# A nanobody against a core-binding domain from Actinocatenispora sera

The site on this core-binding (CB) domain-containing protein from Actinocatenispora sera posed a mixed chemical problem. Its helices and loops placed hydrophobic side chains among charged and polar ones, so a binder had to cover nonpolar surface while offering partners to any polar groups it took away from water. Every structure and binding effect described here was computed, and none was measured.

Target sequence: MFRDYAEQWMRGQTFDESTRESVEYRVRKHLYPMLGDRPLSKINPGLIRDWDRSLYDVLSASTRSVVFAHLRAILGAAVDDEKIVKNPCTARSVRQPRH

Starting nanobody: QVQLVESGGGLVQAGGSLRLSCTASGRTSSIYNMAWFRQAPGKEREFLATVDWSTGSTYYMDSVKGRFTISRDKGKNTVYLQMDSLKPEDTAVYYCTAADSYEDGYTYWGQGTQVTVSS

Structure prediction before any mutation:
Amino acid sequence: MFRDYAEQWMRGQTFDESTRESVEYRVRKHLYPMLGDRPLSKINPGLIRDWDRSLYDVLSASTRSVVFAHLRAILGAAVDDEKIVKNPCTARSVRQPRH
Amino acid sequence: QVQLVESGGGLVQAGGSLRLSCTASGRTSSIYNMAWFRQAPGKEREFLATVDWSTGSTYYMDSVKGRFTISRDKGKNTVYLQMDSLKPEDTAVYYCTAADSYEDGYTYWGQGTQVTVSS
Repeated sequence: MFRDYAEQWMRGQTFDESTRESVEYRVRKHLYPMLGDRPLSKINPGLIRDWDRSLYDVLSASTRSVVFAHLRAILGAAVDDEKIVKNPCTARSVRQPRH
Repeated sequence: QVQLVESGGGLVQAGGSLRLSCTASGRTSSIYNMAWFRQAPGKEREFLATVDWSTGSTYYMDSVKGRFTISRDKGKNTVYLQMDSLKPEDTAVYYCTAADSYEDGYTYWGQGTQVTVSS
């Protein structure tokens, strides 16, 4: 499940304490409600667009950009670990929110 | 702190209708947005619709647009989901959620109400 991999990914990072707290907060609060129970291989570009839209009205553009960057980083690591073949965050129909 | 309580779920035949309610209590004065999500067994939680608390402006995901209507009653601190033309694939636990000005995003979630649509 995405939740299990993301928790492992966060434990393996070399964040300072304040960065770790902020990243964990954003990942758990904003990624897990829609994505946490999804297998990594089933997170497709359509689901990412739906997830992004679900937060559009309640997060600023800068916060959405940071949260998207966390999602992209986690799924990029999943590609490197051969858990998935390609990062769905890089699809043309998926755009990282700008600051 | 805000508490959200959903009601109105139940068993209905395909083609039928249900109206869900979600009442907010506690420190509700800073709520600026409320929304409905649902989660079927073995699936991820799905965003359905949202309403701006002050303006009443709405947004609907395509899967429910035209069949579901979100609305709010500010005097009762209540958001509604009118669900028409129900299909078996609408079977899920339906969750109400709210965003307030103290934190980013949807912070408060109800415990959910079960909707079951039989053929």

Numbering is sequential along each chain and follows no antibody scheme. Each candidate made one change to the baseline, the best design up to that point.

## CDR3 against the target's Lys29 and Val58

The first candidate changed the binder's Gly105 to Leu, and the prediction, in short, was far worse. The glycine had formed a backbone-to-backbone hydrogen bond with target Val58, whereas the variant could not be placed reliably on the target. So close an approach of the main chains probably left little room for a side chain.

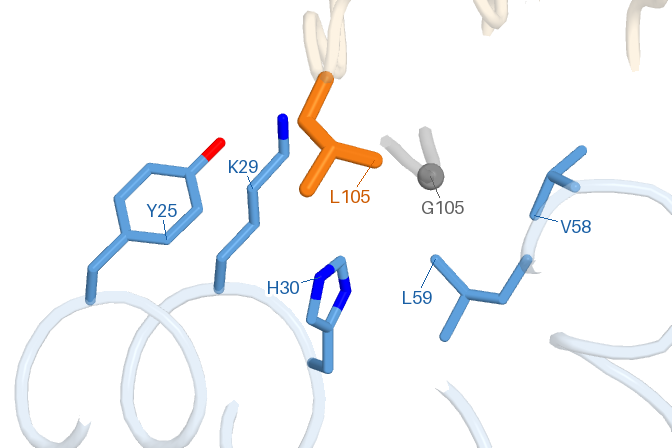
Gly105 to Leu, overlaid on the earlier pose, with the old residue in gray, the new in orange and target residues, including Lys29, His30 and Val58, in blue. Each close-up shows one of several predicted models, with close polar atoms joined by dashes; the discussion ignores those that don't recur across predictions.

Introduced into the starting binder, Thr107 to Tyr was a major setback for predicted binding. Threonine had hydrogen-bonded to target Lys29, and with tyrosine no dependable complex emerged. Tyrosine also has a hydroxyl, but its bulky ring presumably held that group too far out to serve.

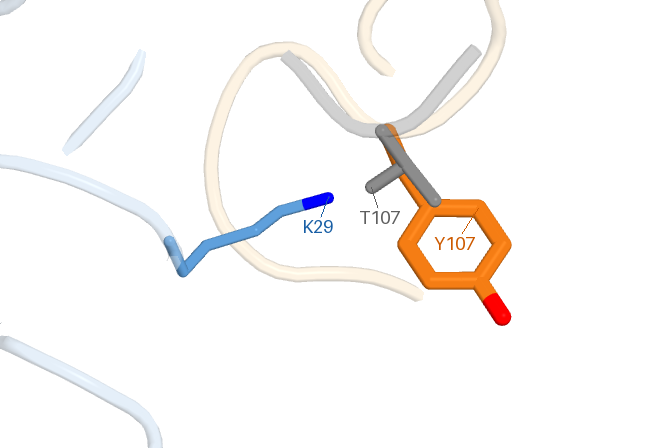
Thr107 to Tyr, beside target Lys29.

Changing the binder's Tyr106 to Gln severely compromised predicted affinity. The ring had rested against target Val58, and without it the binding mode became uncertain. A flexible, polar amide was probably a poor cover for valine's methyl groups.

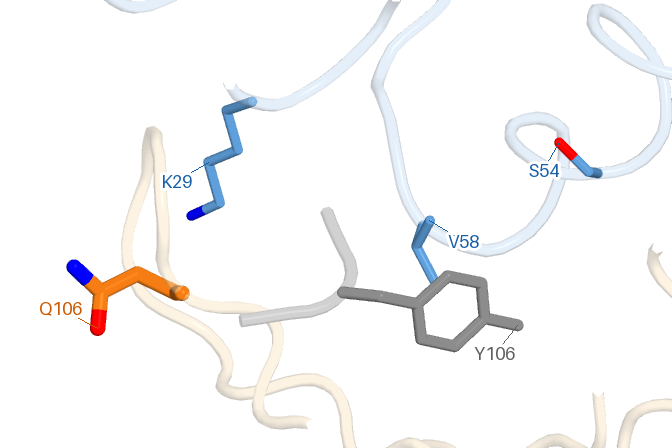
Tyr106 to Gln, overlaid on the earlier pose near target Lys29, Ser54 and Val58.

The Tyr106 to Thr variant, set against the baseline, was modelled as a much weaker binder. It also lacked a credible placement. Threonine retained a hydroxyl, but was likely too short to replace the ring against target Val58.

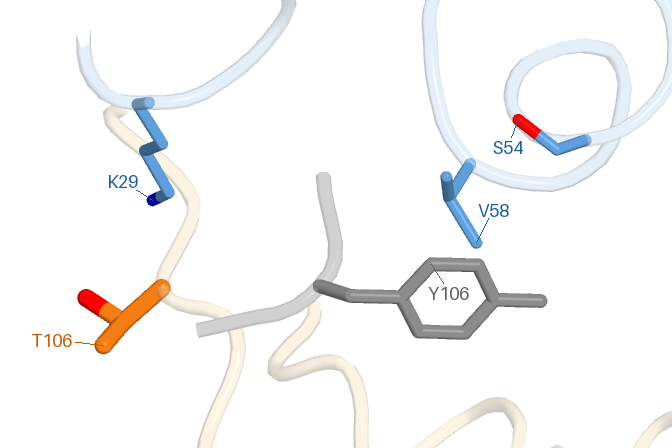
Tyr106 to Thr, superposed on the earlier pose with target Lys29, Ser54 and Val58.

For Tyr106 to Trp, the computed verdict was favorable. Tryptophan preserved the packing against target Val58 and added a hydrogen bond to the backbone of target Ser54. Elsewhere, binder Phe47 gained contact with target Met34. The indole seemed to suit this spot by pairing a broad aromatic face with an NH able to donate to a backbone carbonyl. This candidate became the baseline.

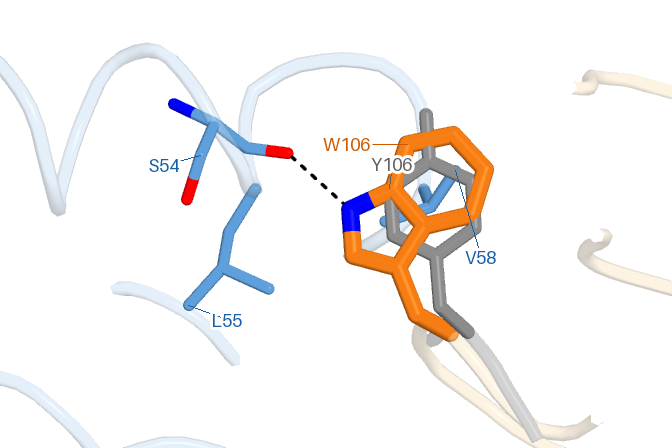
Tyr106 to Trp, with target Ser54, Leu55 and Val58.

Gly105 to Leu was tried again with Trp106 in place, and the prediction amounted to a large loss. The well-defined complex, with its backbone bond to target Val58, gave way to an uncertain one. The new neighbor apparently made leucine no easier to accommodate.

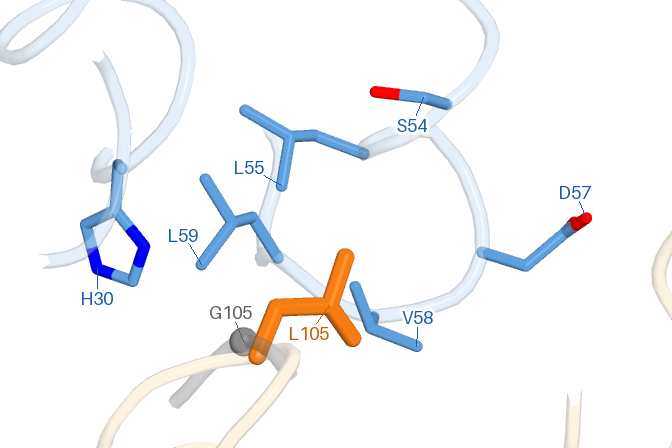
Gly105 to Leu, overlaid on the earlier pose near target His30, Leu55, Val58 and Leu59.

In the Trp106 binder, Asp104 to Glu was an improvement for predicted binding. Aspartate had touched target Leu59 and hydrogen-bonded to target Thr63, while its backbone bonded to target Lys29. Glutamate kept all of this, packed against Thr63 as well, and gained hydrogen bonds to the backbone and side chain of target Ser60. The extra methylene probably brought the same charge within reach of more donors. The baseline now carried both Glu104 and Trp106.

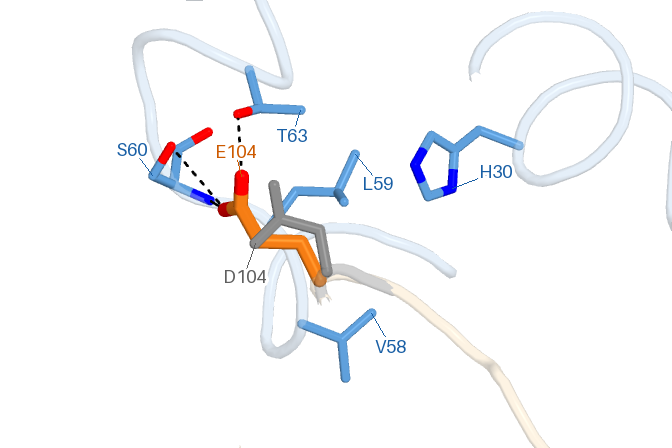
Asp104 to Glu, with target Leu59, Ser60 and Thr63.

## The CDR2 edge and the CDR3 center

Changing the binder's Tyr59 to Val left predicted affinity about the same. Valine lay against target Arg53 as tyrosine had, which suggested that this contact did not require a ring. The baseline kept tyrosine.

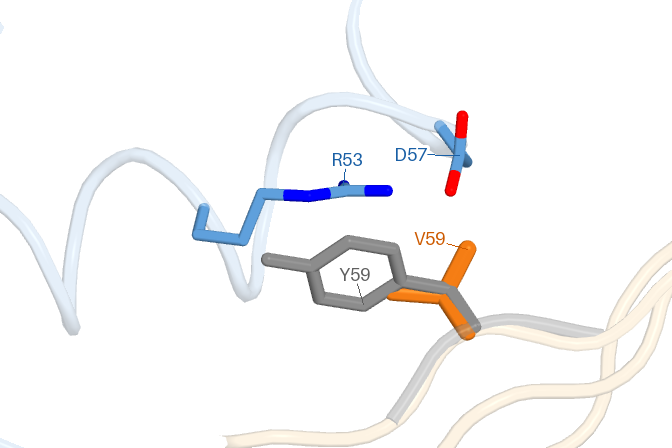
Tyr59 to Val, with target Arg53 and Asp57.

Compared with the baseline, the Gly105 to Arg variant was predicted to bind far more weakly. Where glycine had bonded to the backbone of target Val58, arginine yielded no trustworthy arrangement. As with leucine, crowding was a likely cause, and positive charge near target Lys29 may have added to it.

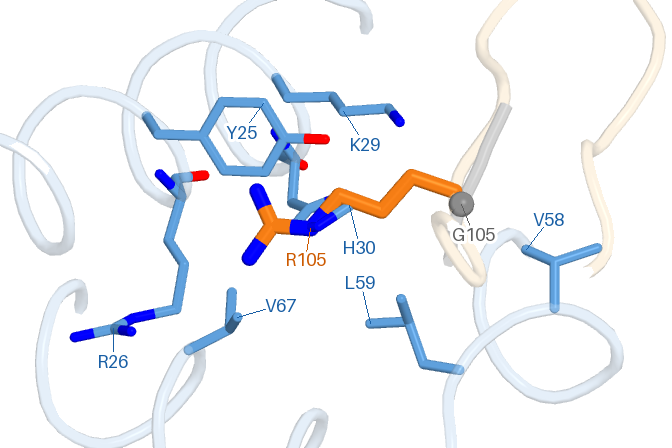
Gly105 to Arg, superposed on the earlier pose near target Tyr25, Arg26, Lys29, His30 and Val58.

For the binder's Tyr59 to Asp, the computed verdict was unfavorable. Packing against target Arg53 was replaced by a salt bridge, and that arginine also gained a hydrogen bond to the backbone of binder Tyr60 and contact with binder Met61. However, binder Tyr32 lost its hydrogen bond to the backbone of target Val58. The new charge pair may have shifted the nanobody at a cost elsewhere, and exposed salt bridges often repay little.

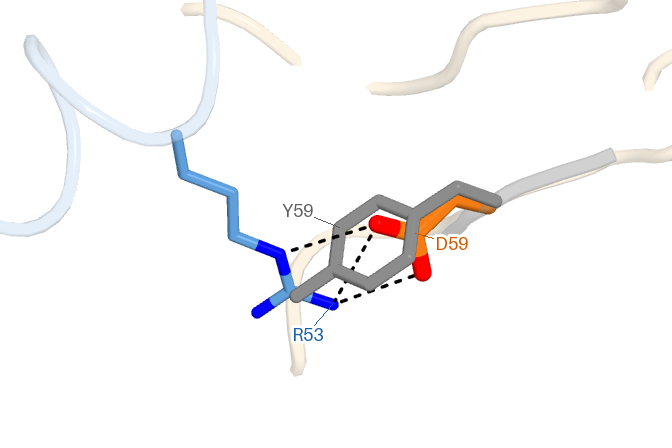
Tyr59 to Asp, beside target Arg53.

Put briefly, the binder's Trp106 to Ser was predicted to be far worse. Tryptophan had engaged target Ser54 and Val58, while the serine variant found no convincing fit. Serine was probably too small either to cover the valine or to reach the Ser54 backbone.

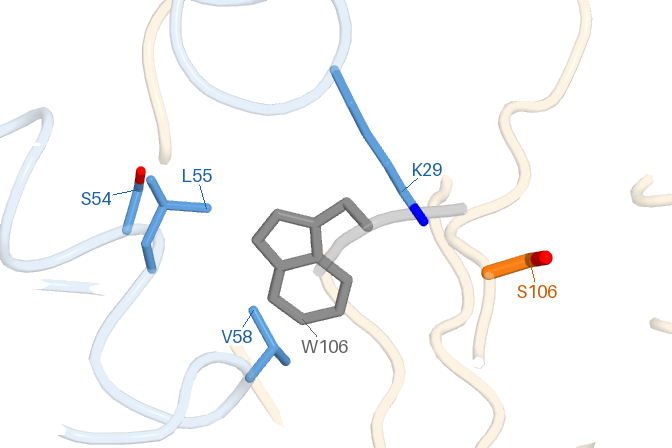
Trp106 to Ser, overlaid on the earlier pose near target Ser54, Leu55 and Val58.

## CDR1 and the flanking contacts

Made in the binder's CDR1, Tyr32 to Glu was a severe setback for modelled binding. Tyrosine had both packed against target Val58 and hydrogen-bonded to its backbone, and the variant could not be positioned with any certainty. A carboxylate lacks the nonpolar face and the hydroxyl donor, and either loss could have mattered.

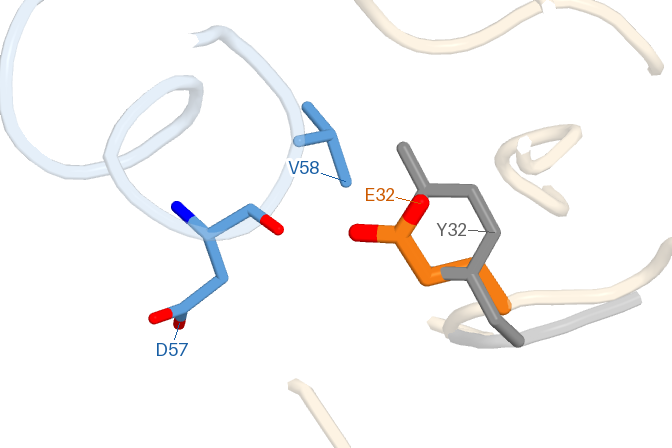
Tyr32 to Glu, superposed on the earlier pose with target Asp57 and Val58.

The binder's Thr107 to Leu change reduced predicted affinity. Leucine only grazed target Lys29, to which threonine had hydrogen-bonded. A hydrogen bond that the baseline made between binder Gln39 and target Asp37 also disappeared. The likely local problem was that a hydrocarbon offered the lysine's ammonium group no acceptor.

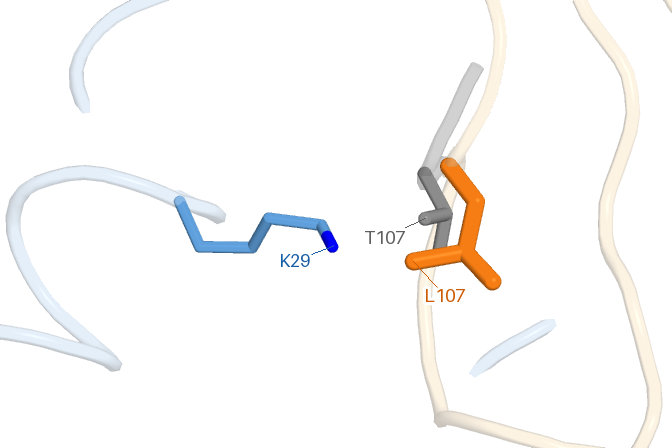
Thr107 to Leu, beside target Lys29.

The Tyr59 to Leu variant was computed to be a weaker binder than the baseline. Leucine still lay against target Arg53, which gained contact with binder Met61 and lost it with binder Phe47. These contacts did not clearly explain why leucine fared worse when valine had been tolerated.

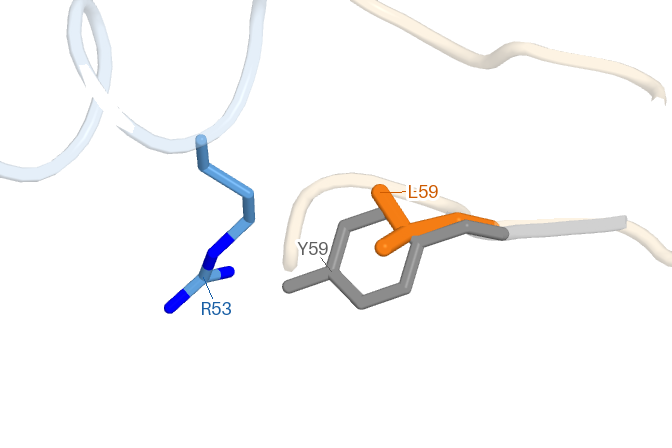
Tyr59 to Leu, beside target Arg53.

## CDR3 positions 104 to 107

When Gly105 to Leu was tried between binder Glu104 and Trp106, the predicted verdict was strongly unfavorable. Once more, no reliable complex replaced the one in which glycine bonded to target Val58. The same result on different baselines pointed to a local constraint, either tight space or a backbone shape that glycine adopts most easily.

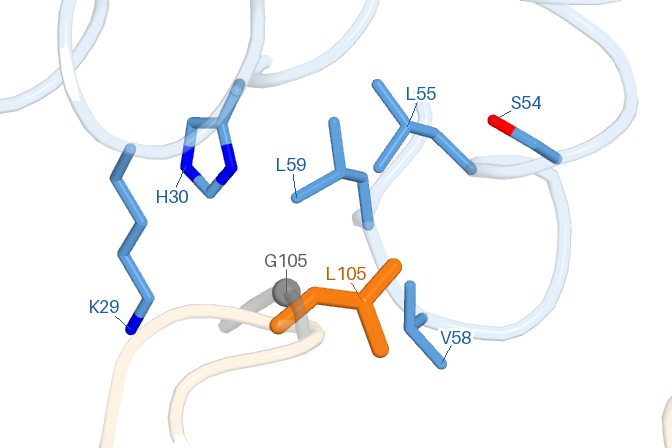
Gly105 to Leu, overlaid on the earlier pose near target Lys29, His30, Val58 and Leu59.

The prediction for the binder's Glu104 to Pro came down to a large loss. The backbone hydrogen bond to target Lys29 survived, but the contacts with target Leu59, Ser60 and Thr63 vanished. Binder Gln39 also lost its bond to target Asp37, and binder Phe47 its packing against target Met34. Proline had no carboxylate to offer, and its rigid ring may also have distorted the loop.

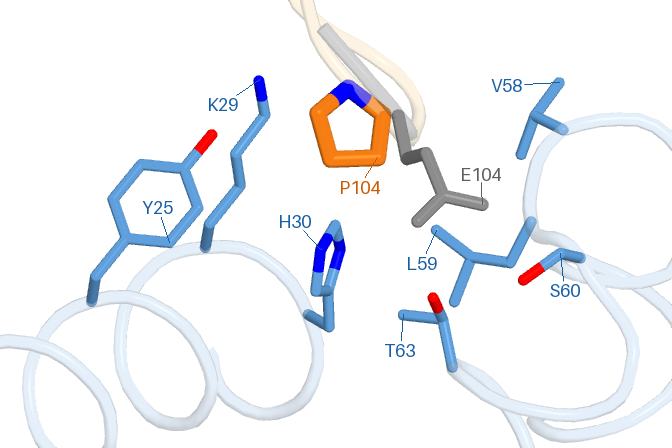
Glu104 to Pro, with target Lys29, Leu59, Ser60 and Thr63.

Introduced into the baseline, Gly105 to Asp set predicted binding back heavily. The binding mode, previously including glycine's bond to target Val58, became unclear. Nonpolar, positive and negative replacements had now fared alike, which implicated size or backbone geometry more than charge.

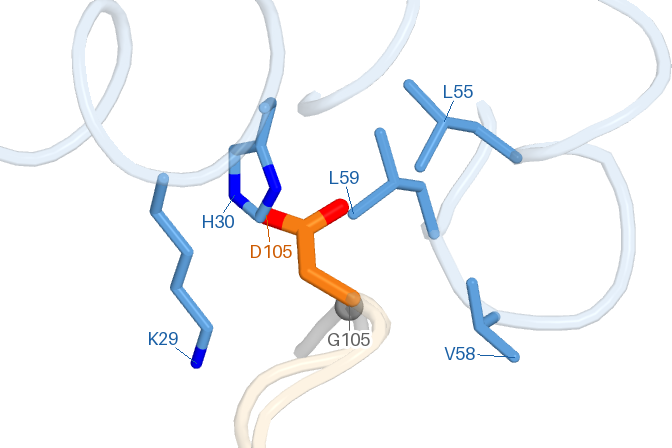
Gly105 to Asp, superposed on the earlier pose near target Lys29, His30 and Val58.

Changing the binder's Trp106 to Leu sharply lowered expected affinity. The variant had no dependable placement, whereas the indole had covered target Val58 and bonded to the backbone of target Ser54. Hydrophobicity alone appeared insufficient, since leucine lacked the flat ring and polar donor that tyrosine and tryptophan shared.

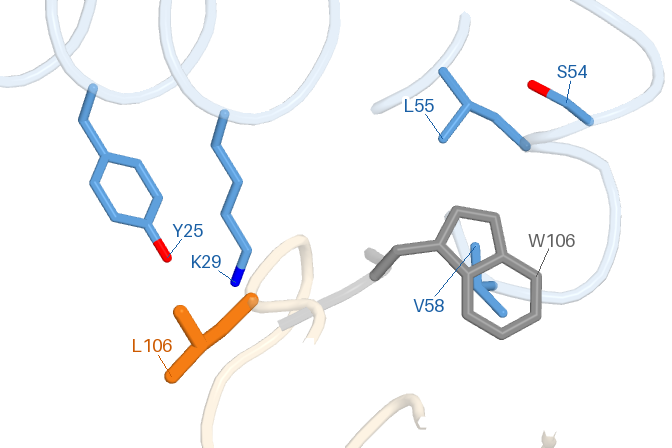
Trp106 to Leu, overlaid on the earlier pose near target Ser54, Leu55 and Val58.

Set against the baseline, the Thr107 to Trp variant was predicted to be a much weaker binder. The indole packed against target Tyr25 and Lys29 in place of threonine's hydrogen bond. Lys29 also lost its salt bridge with binder Glu103 and its bond to the backbone of binder Glu104, while binder Phe37 came away from target Ser54. The large ring seemed to gain its packing by disrupting the polar network around the lysine.

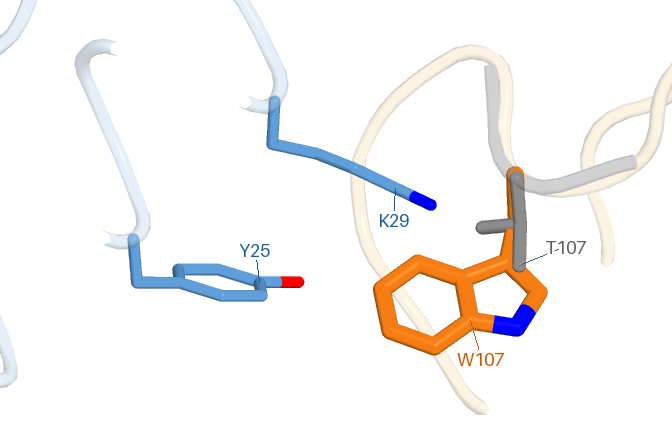
Thr107 to Trp, with target Tyr25 and Lys29.

## The whole interface

The best design overall carried Asp104 to Glu and Tyr106 to Trp. It was predicted to bind better than the starting nanobody, and its interface was modelled with confidence.

Final sequence: QVQLVESGGGLVQAGGSLRLSCTASGRTSSIYNMAWFRQAPGKEREFLATVDWSTGSTYYMDSVKGRFTISRDKGKNTVYLQMDSLKPEDTAVYYCTAADSYEEGWTYWGQGTQVTVSS

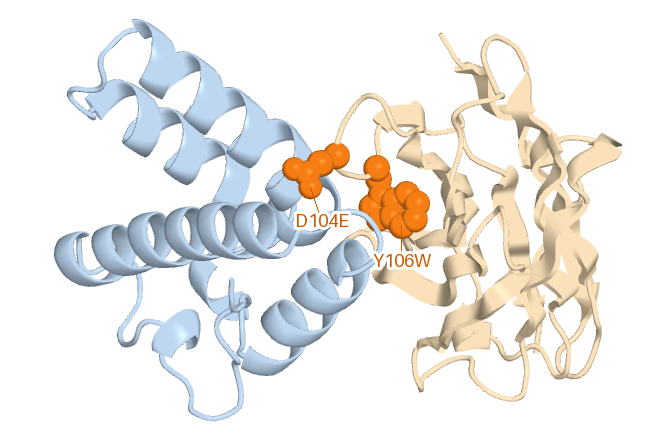
The final complex, with the target in pale blue, the binder in pale orange and the changed side chains, Glu104 and Trp106, as orange spheres.

The predictions favored a binder that closely surrounded target Val58. That meant glycine at binder position 105 for the backbone contact, and aromatic side chains with hydrogen-bond donors nearby: tyrosine at 32 and, preferably, tryptophan at 106. On the polar side, they favored glutamate at binder position 104, long enough to reach target Ser60 as well as Thr63, and the small hydroxyl-bearing threonine at 107, which joined binder Glu103 in holding target Lys29.

Binder position 59 accepted tyrosine or valine against target Arg53, but did worse with aspartate or leucine. The binder's framework residues Phe37, Gln39, Glu44, Phe47, Met61 and Trp109 also met the target, though their preferences went untested. The changes the predictions most strongly disfavored were a side chain at 105, loss of the ring at 32 or 106, proline at 104 and a bulky aromatic at 107.